Interviewer: The target is large ribosomal subunit protein uL14c.

Target sequence: MIQPQTHLNVADNSGARELMCIRIIGASNRRYANIGDIVVAVIKEAIPNNNMTLERSEVIRAVIVRTRKELKRDNGMIIQYDDNAAVIIDQKRNPIGTRIFGAIAEELRDLNFTKIVSLAPDVL

Starting minibinder sequence: DAEARAVERLLREFARTRRTPVMELAPERQDRAGVRRTKRAYRRLRRLLARLGGSEVMIRIPPPRRSHQ

This is the structural model for those sequences.
Amino acid sequence: MIQPQTHLNVADNSGARELMCIRIIGASNRRYANIGDIVVAVIKEAIPNNNMTLERSEVIRAVIVRTRKELKRDNGMIIQYDDNAAVIIDQKRNPIGTRIFGAIAEELRDLNFTKIVSLAPDVL
Amino acid sequence: DAEARAVERLLREFARTRRTPVMELAPERQDRAGVRRTKRAYRRLRRLLARLGGSEVMIRIPPPRRSHQ
Repeated sequence: MIQPQTHLNVADNSGARELMCIRIIGASNRRYANIGDIVVAVIKEAIPNNNMTLERSEVIRAVIVRTRKELKRDNGMIIQYDDNAAVIIDQKRNPIGTRIFGAIAEELRDLNFTKIVSLAPDVL
Repeated sequence: DAEARAVERLLREFARTRRTPVMELAPERQDRAGVRRTKRAYRRLRRLLARLGGSEVMIRIPPPRRSHQ
């Protein structure tokens, strides 16, 4: 379950490597973030990047692209990613990086994250 | 046809053990040919499960091994 204090892997090449969720953007009483939810997070670990300099302690927005929570699909498949991951976005919901690492959830396509989906190597 | 036989084994395992069969799809750990085979197996599994109804299979997806660089 992704909630405040949950650590997230960064699935893009923005330079950030690890985030900690602060809150979920939306209704103030949201309990958990799911695929496609946008969170406010703090950068816990970062490395230098040619195009962006993101630093530890910087607060950013990110969209959840993988979750350890089981995703029940209507075809009898239960999808479970082995990590929680997010992609850092700007205020227009565009990724700030240019590449996505690893698989991301297919539900992101239906939630209108088409630019992120187009950058991912696998959408599952 | 190997993918269909793999799916049949998973479903028989569930019937025998009463545990949800688990399949791992790890496209980041394979060469291009392996990724294509894995994606084909995933698509065939989706179609088979849709026809069967009522059966469940858990698909585990490990994180990429390479950190984002």

All structures and outcomes here are computed rather than measured, with each effect drawn from a comparison of predicted interfaces.

What happens with serine in place of the binder's Arg46, histidine in place of Ile61 and lysine in place of Pro62?

Designer: The model finds binding about as likely, so the starting design remains the template that we compare against. Position 46 loses its packing on target Met77, while His61 keeps isoleucine's contacts. The binder shifts and picks up contacts elsewhere, which may compensate.

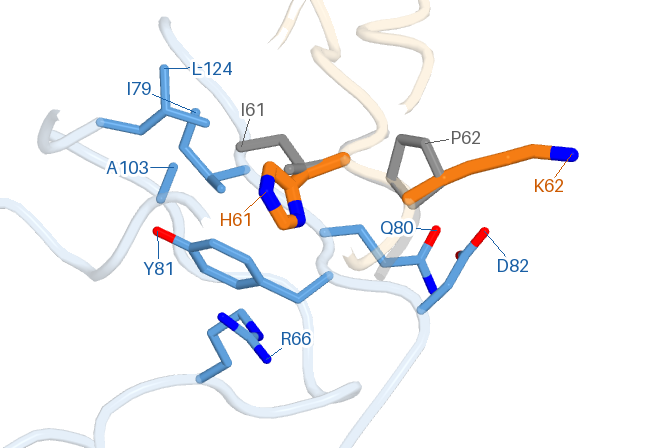
Histidine in place of Ile61 and lysine in place of Pro62 near target Tyr81 and Asp82, with old side chains gray, new ones orange and target residues blue. The close-ups each come from a single predicted structure, whose polar contacts are dashed; the text counts only contacts that most of the models share.

Interviewer: What about glutamine in place of Glu28, phenylalanine in place of Ser55 and asparagine in place of Val57?

Designer: Binding is predicted to be less likely, and the binder has no reliable placement. Val57's backbone pairs with target Gly76 and Ile78. Asparagine may support that strand poorly, though its effect isn't isolated.

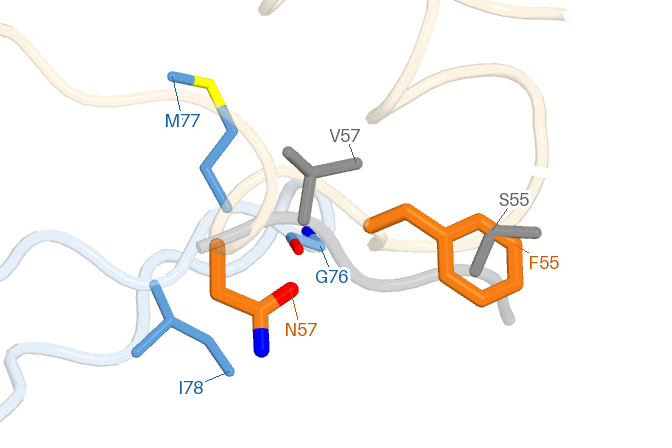
Asparagine in place of Val57 and phenylalanine in place of Ser55, overlaid on the template's pose beside target Gly76 and Ile78.

Interviewer: And tyrosine in place of Ala50, leucine in place of Ile61 and glutamine in place of Pro64?

Designer: Less likely to bind, by the model, which settles on no clear arrangement. In the template, Ile61 rests on target Tyr81 and Leu124, and Pro64 on target Phe101 and Gly102. Either nonpolar fit could be disturbed.

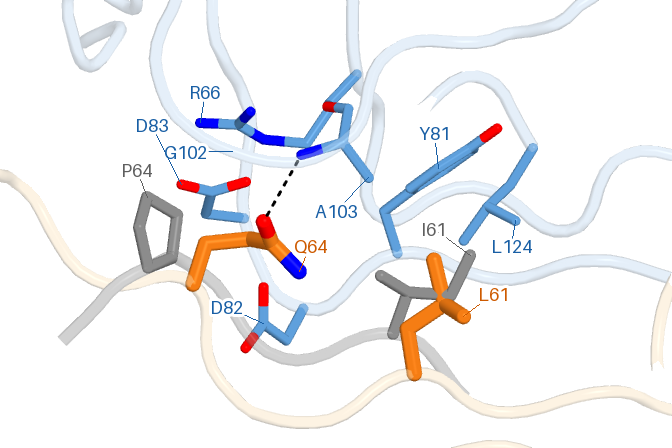
Leucine in place of Ile61 and glutamine in place of Pro64, with target Tyr81, Gly102 and Leu124.

Interviewer: How about glutamine in place of Glu56, aspartate in place of Met58 and serine in place of Arg60?

Designer: The model rates this less likely to bind and cannot place it confidently. The substitutions remove the charges that formed salt bridges with target Lys72 and Asp82. They also put an acid where methionine lay against target Glu70 and Ile78, possibly adding repulsion.

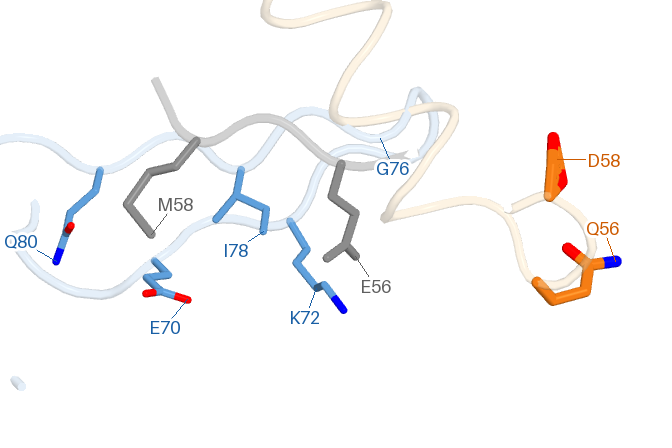
Glutamine in place of Glu56 and aspartate in place of Met58, overlaid on the template's pose near target Glu70, Lys72 and Ile78.

Interviewer: What does serine in place of Ile59 do?

Designer: It makes predicted binding less likely and leaves the pose uncertain. Ile59 sits mid-strand against target Met77 and Ile79, a hydrophobic surface that a small polar serine probably cannot cover.

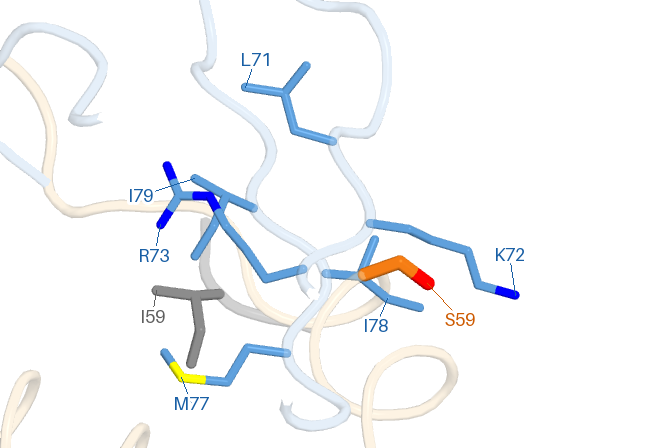
Serine in place of Ile59, overlaid on the template's pose beside target Met77 and Ile79.

Interviewer: And alanine in place of Tyr42, methionine in place of Leu49 and proline in place of Ser67?

Designer: This is far more likely to bind, by the model, and becomes the template. In the second helix, Ala42 touches target Met77 as tyrosine did, while Met49 makes no lasting contact. In the tail, Pro67 gains packing on target Phe101. The binder shifts, bringing its Val35 and Lys39 onto target Leu124 and giving up the salt bridge to target Lys72. A smaller residue 42 may let the helix settle, and proline may steady the tail, but neither can be credited alone.

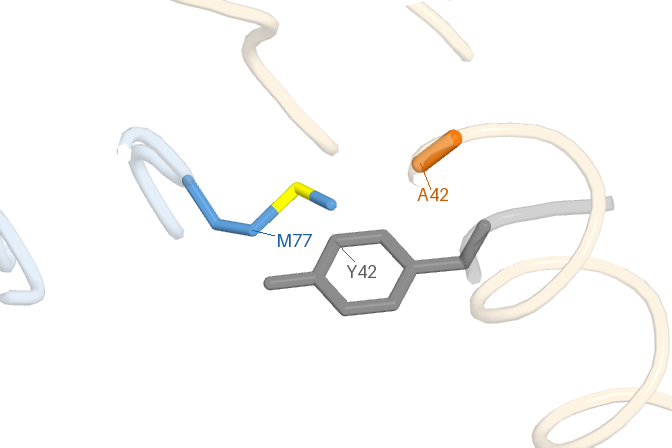
Alanine in place of Tyr42 beside target Met77, with the old binder overlaid on the new pose.

Interviewer: On that template, what comes of serine in place of Pro64?

Designer: Binding becomes far less likely in the prediction. The proline ring nestles against target Arg66, Phe101 and Gly102, whereas serine only grazes that glycine. The loop probably loses both nonpolar surface and rigidity.

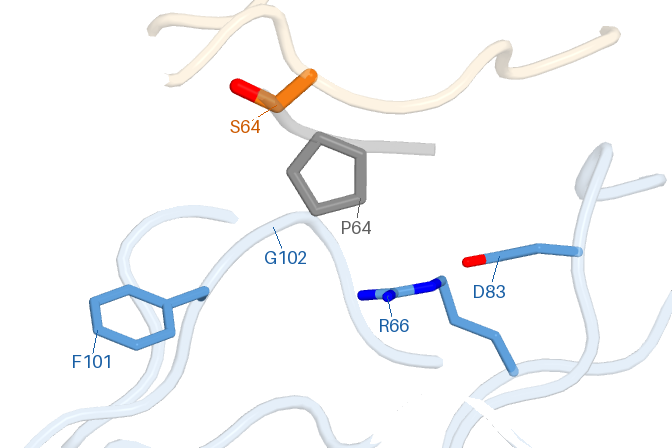
Serine in place of Pro64, with target Arg66, Phe101 and Gly102.

Interviewer: And serine in place of Gln30?

Designer: The model makes it less likely to bind. This loop glutamine hydrogen-bonds to the backbone of target Ala103, and serine seems too short to reach.

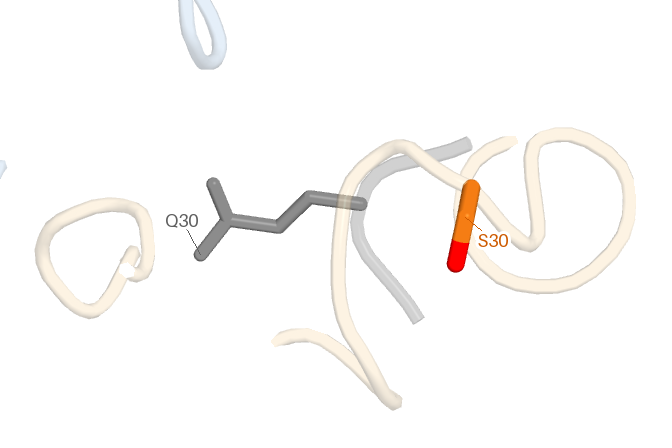
Serine in place of Gln30, with the old binder overlaid on the new pose and no target residue near enough to draw.

Interviewer: What about glycine in place of Ala42?

Designer: That lowers the predicted likelihood of binding. Alanine's methyl group meets target Met77, which glycine hardly reaches, and binder Arg43 loses its packing there too. Glycine may also loosen the helix.

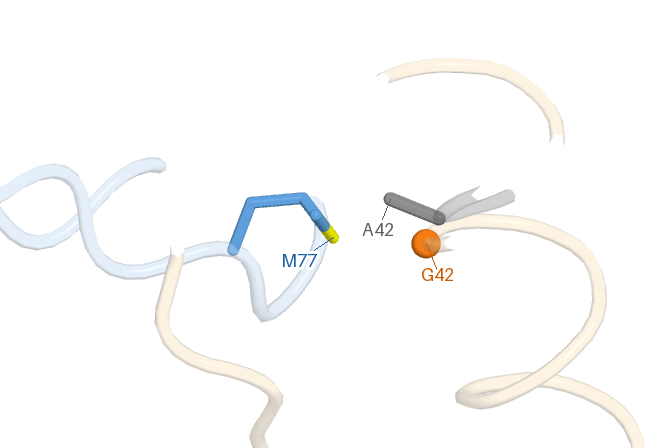
Glycine in place of Ala42 beside target Met77.

Interviewer: How does tryptophan in place of Val57 fare?

Designer: It is far less likely to bind, by the model, with no dependable pose. Valine suits a strand, and the bulky indole may disrupt backbone pairing with target Gly76 and Ile78.

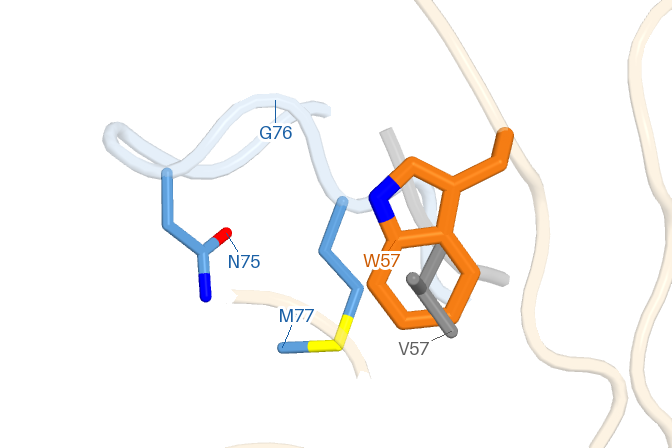
Tryptophan in place of Val57 near target Asn75, Gly76 and Met77.

Interviewer: Take lysine in place of Arg43, lysine in place of the binder's Arg66 and asparagine in place of His68.

Designer: Together they leave modelled binding less likely. Lys43 still meets target Met77. Lys66, however, loses arginine's packing on target Arg17 while staying near its positive charge, and Asn68 loses histidine's faint contacts. Repulsion without the packing may be the cost.

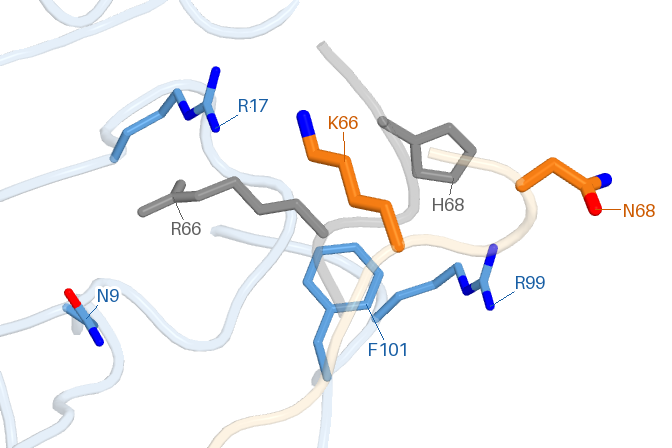
Lysine in place of binder Arg66 and asparagine in place of His68, near target Arg17 and Phe101.

Interviewer: And arginine in place of Lys39, arginine in place of Glu56 and serine in place of Pro64?

Designer: The model judges this far less likely to bind and finds no convincing placement. The template's Lys39 hydrogen-bonds to the backbone of target Val123, and its Glu56 lies on target Ile78. Ser64 was already very costly alone, so the arginines' share is unclear.

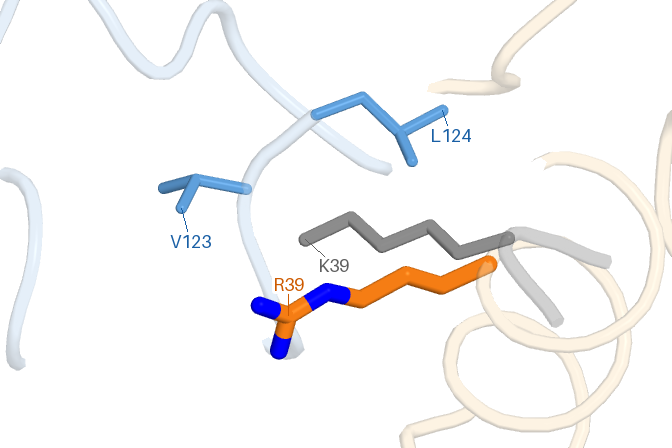
Arginine in place of Lys39, overlaid on the template's pose beside target Val123 and Leu124.

Interviewer: What of the trial with alanine in place of Gln30, threonine in place of Ser55 and isoleucine in place of Met58?

Designer: Predicted binding is less likely. Ala30 cannot make the hydrogen bond to target Ala103, and Ile58 keeps target Ile78 but no longer reaches target Glu70. Either loss could matter. Thr55, like serine, only brushes target Gly76.

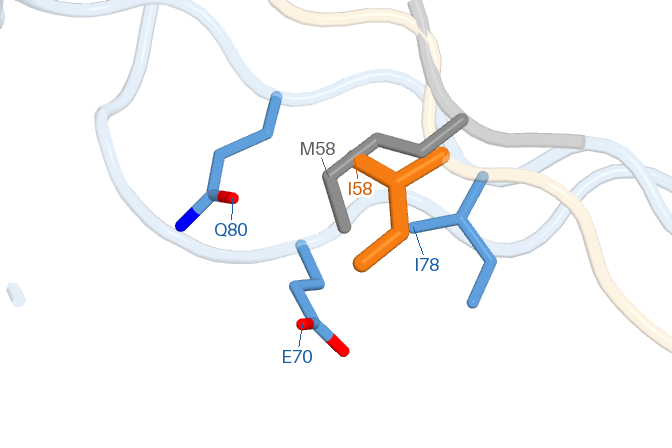
Isoleucine in place of Met58, with target Glu70, Ile78 and Gln80.

Interviewer: And valine in place of Ile61?

Designer: By the model it is more likely to bind, and it becomes the template. Valine keeps the backbone bonds to target Gln80 and Asp82 and the packing on target Tyr81. Binder Ile59 takes over the contact with target Leu124, and binder Lys39 gains a salt bridge to target Asp122. Trimming one carbon may let these neighbours fit more closely.

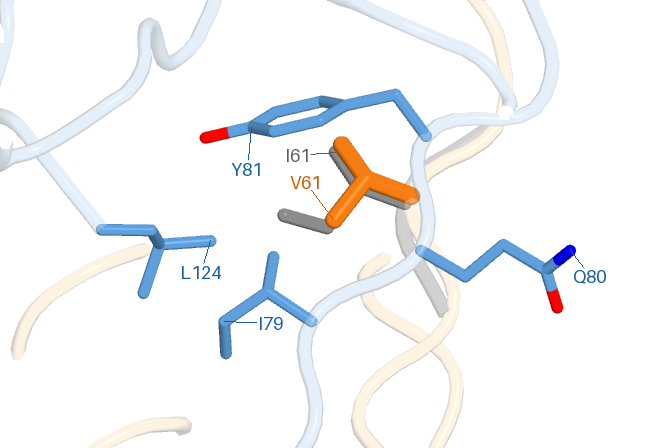
Valine in place of Ile61, with target Gln80, Tyr81 and Leu124.

Interviewer: What does phenylalanine in place of Gln30 do?

Designer: The predicted chance of binding falls sharply. The ring lies on target Gly102 and Ala103 but cannot make glutamine's hydrogen bond. Binder Lys39 also loses its bonds to target Asp122 and Val123, suggesting that the ring disturbs the surrounding fit.

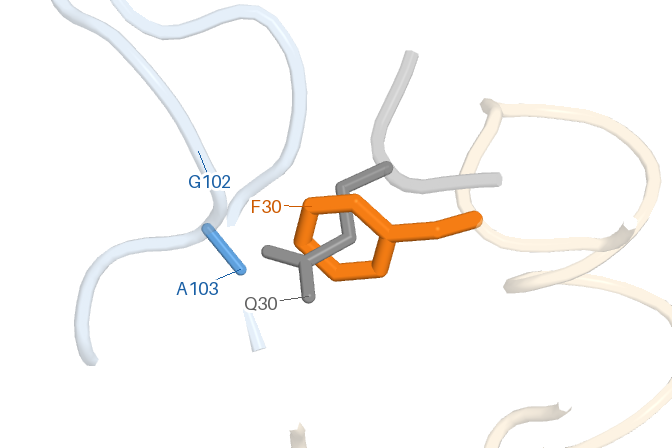
Phenylalanine in place of Gln30 beside target Gly102 and Ala103.

Interviewer: How about alanine in place of Pro27, arginine in place of Lys39 and glutamate in place of Met58?

Designer: Much less likely to bind, according to the model. Arg39 keeps the bond to target Val123 but loses target Asp122 and Leu124, so positive charge alone seems insufficient. Glu58 also brings a like charge near target Glu70. Position 27 has no stable contact either way.

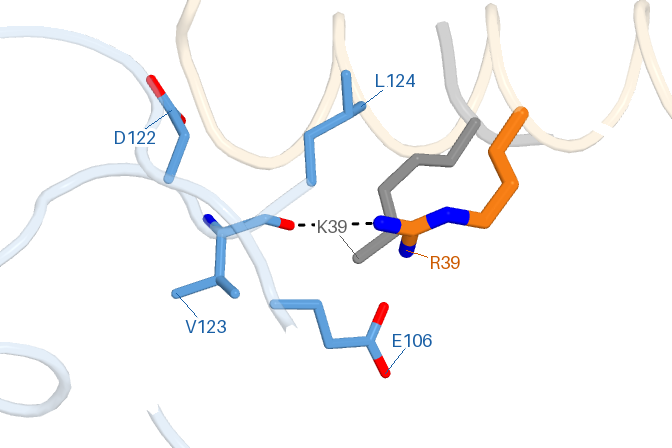
Arginine in place of Lys39, with target Asp122, Val123 and Leu124.

Interviewer: And glycine in place of Lys39?

Designer: That alone makes binding far less likely in the model. The salt bridge to target Asp122, hydrogen bond to Val123 and packing on Leu124 all vanish. Lysine appears to hold the target's C-terminal end with both its charged tip and its hydrocarbon stem.

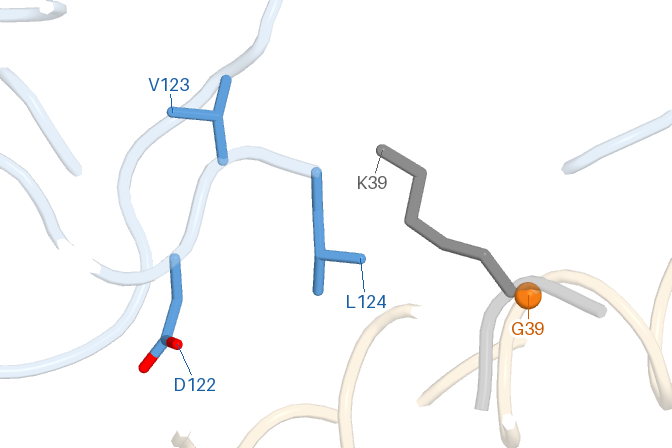
Glycine in place of Lys39, with target Asp122, Val123 and Leu124.

Interviewer: What about arginine in place of Lys39, alanine in place of Val57 and arginine in place of Val61?

Designer: The model finds it far less likely to bind, with its position unresolved. Arg61 would put a long, charged chain where valine meets target Tyr81, and alanine favors strands less than valine does. Any of the three could contribute.

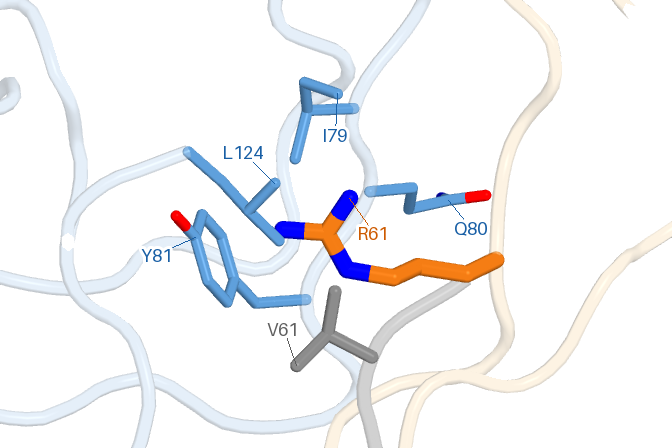
Arginine in place of Val61, overlaid on the template's pose near target Ile79, Tyr81 and Leu124.

Interviewer: And arginine in place of Leu48, isoleucine in place of Val61 and proline in place of the binder's Arg66?

Designer: Binding is predicted to be far less likely. Pro66 loses arginine's hydrogen bond to the backbone of target Val10 and its packing on target Arg17. Ile61 regains target Leu124, but binder Gln30 and Lys39 lose their polar bonds. Position 48 makes no steady contact before or after. The losses may add up.

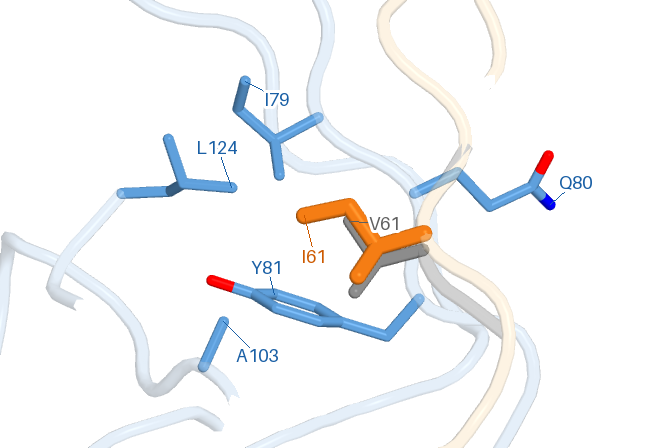
Isoleucine in place of Val61, with target Tyr81, Ala103 and Leu124.

Interviewer: Which design ranks highest overall?

Designer: The one carrying Ala42, Met49, Val61 and Pro67, which the model rates far more likely to bind than the start, with a confidently predicted interface.

Its sequence: DAEARAVERLLREFARTRRTPVMELAPERQDRAGVRRTKRAARRLRRLMARLGGSEVMIRVPPPRRPHQ

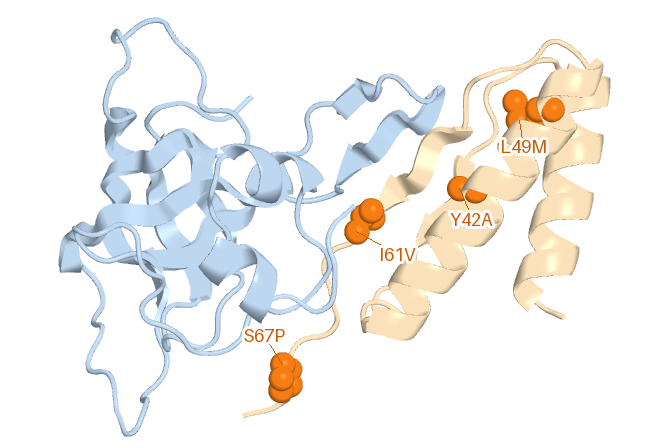
The whole final complex, with the target pale blue, the binder pale orange and side chains that differ from the start as orange spheres.

Interviewer: So what does this target want from a binder?

Designer: The predictions favor a binder strand, residues 57 to 61, paired along target Gly76 to Asp82. It carries compact valines at 57 and 61, methionine at 58 and hydrophobic isoleucine at 59. Around it, they favor lysine at 39 for target Asp122 through Leu124, glutamine at 30 to reach the backbone of target Ala103, and proline at 64 against target Phe101. Alanine at 42 is preferred to glycine beside target Met77. Binder Arg66 and Pro67 also look useful, though only combined substitutions support them.

The predictions argue against great bulk at 57, serine at 30, 59 or 64, phenylalanine at 30 and glycine at 39. Less certainly, they disfavor acids at 58 and arginine at 39 or 61.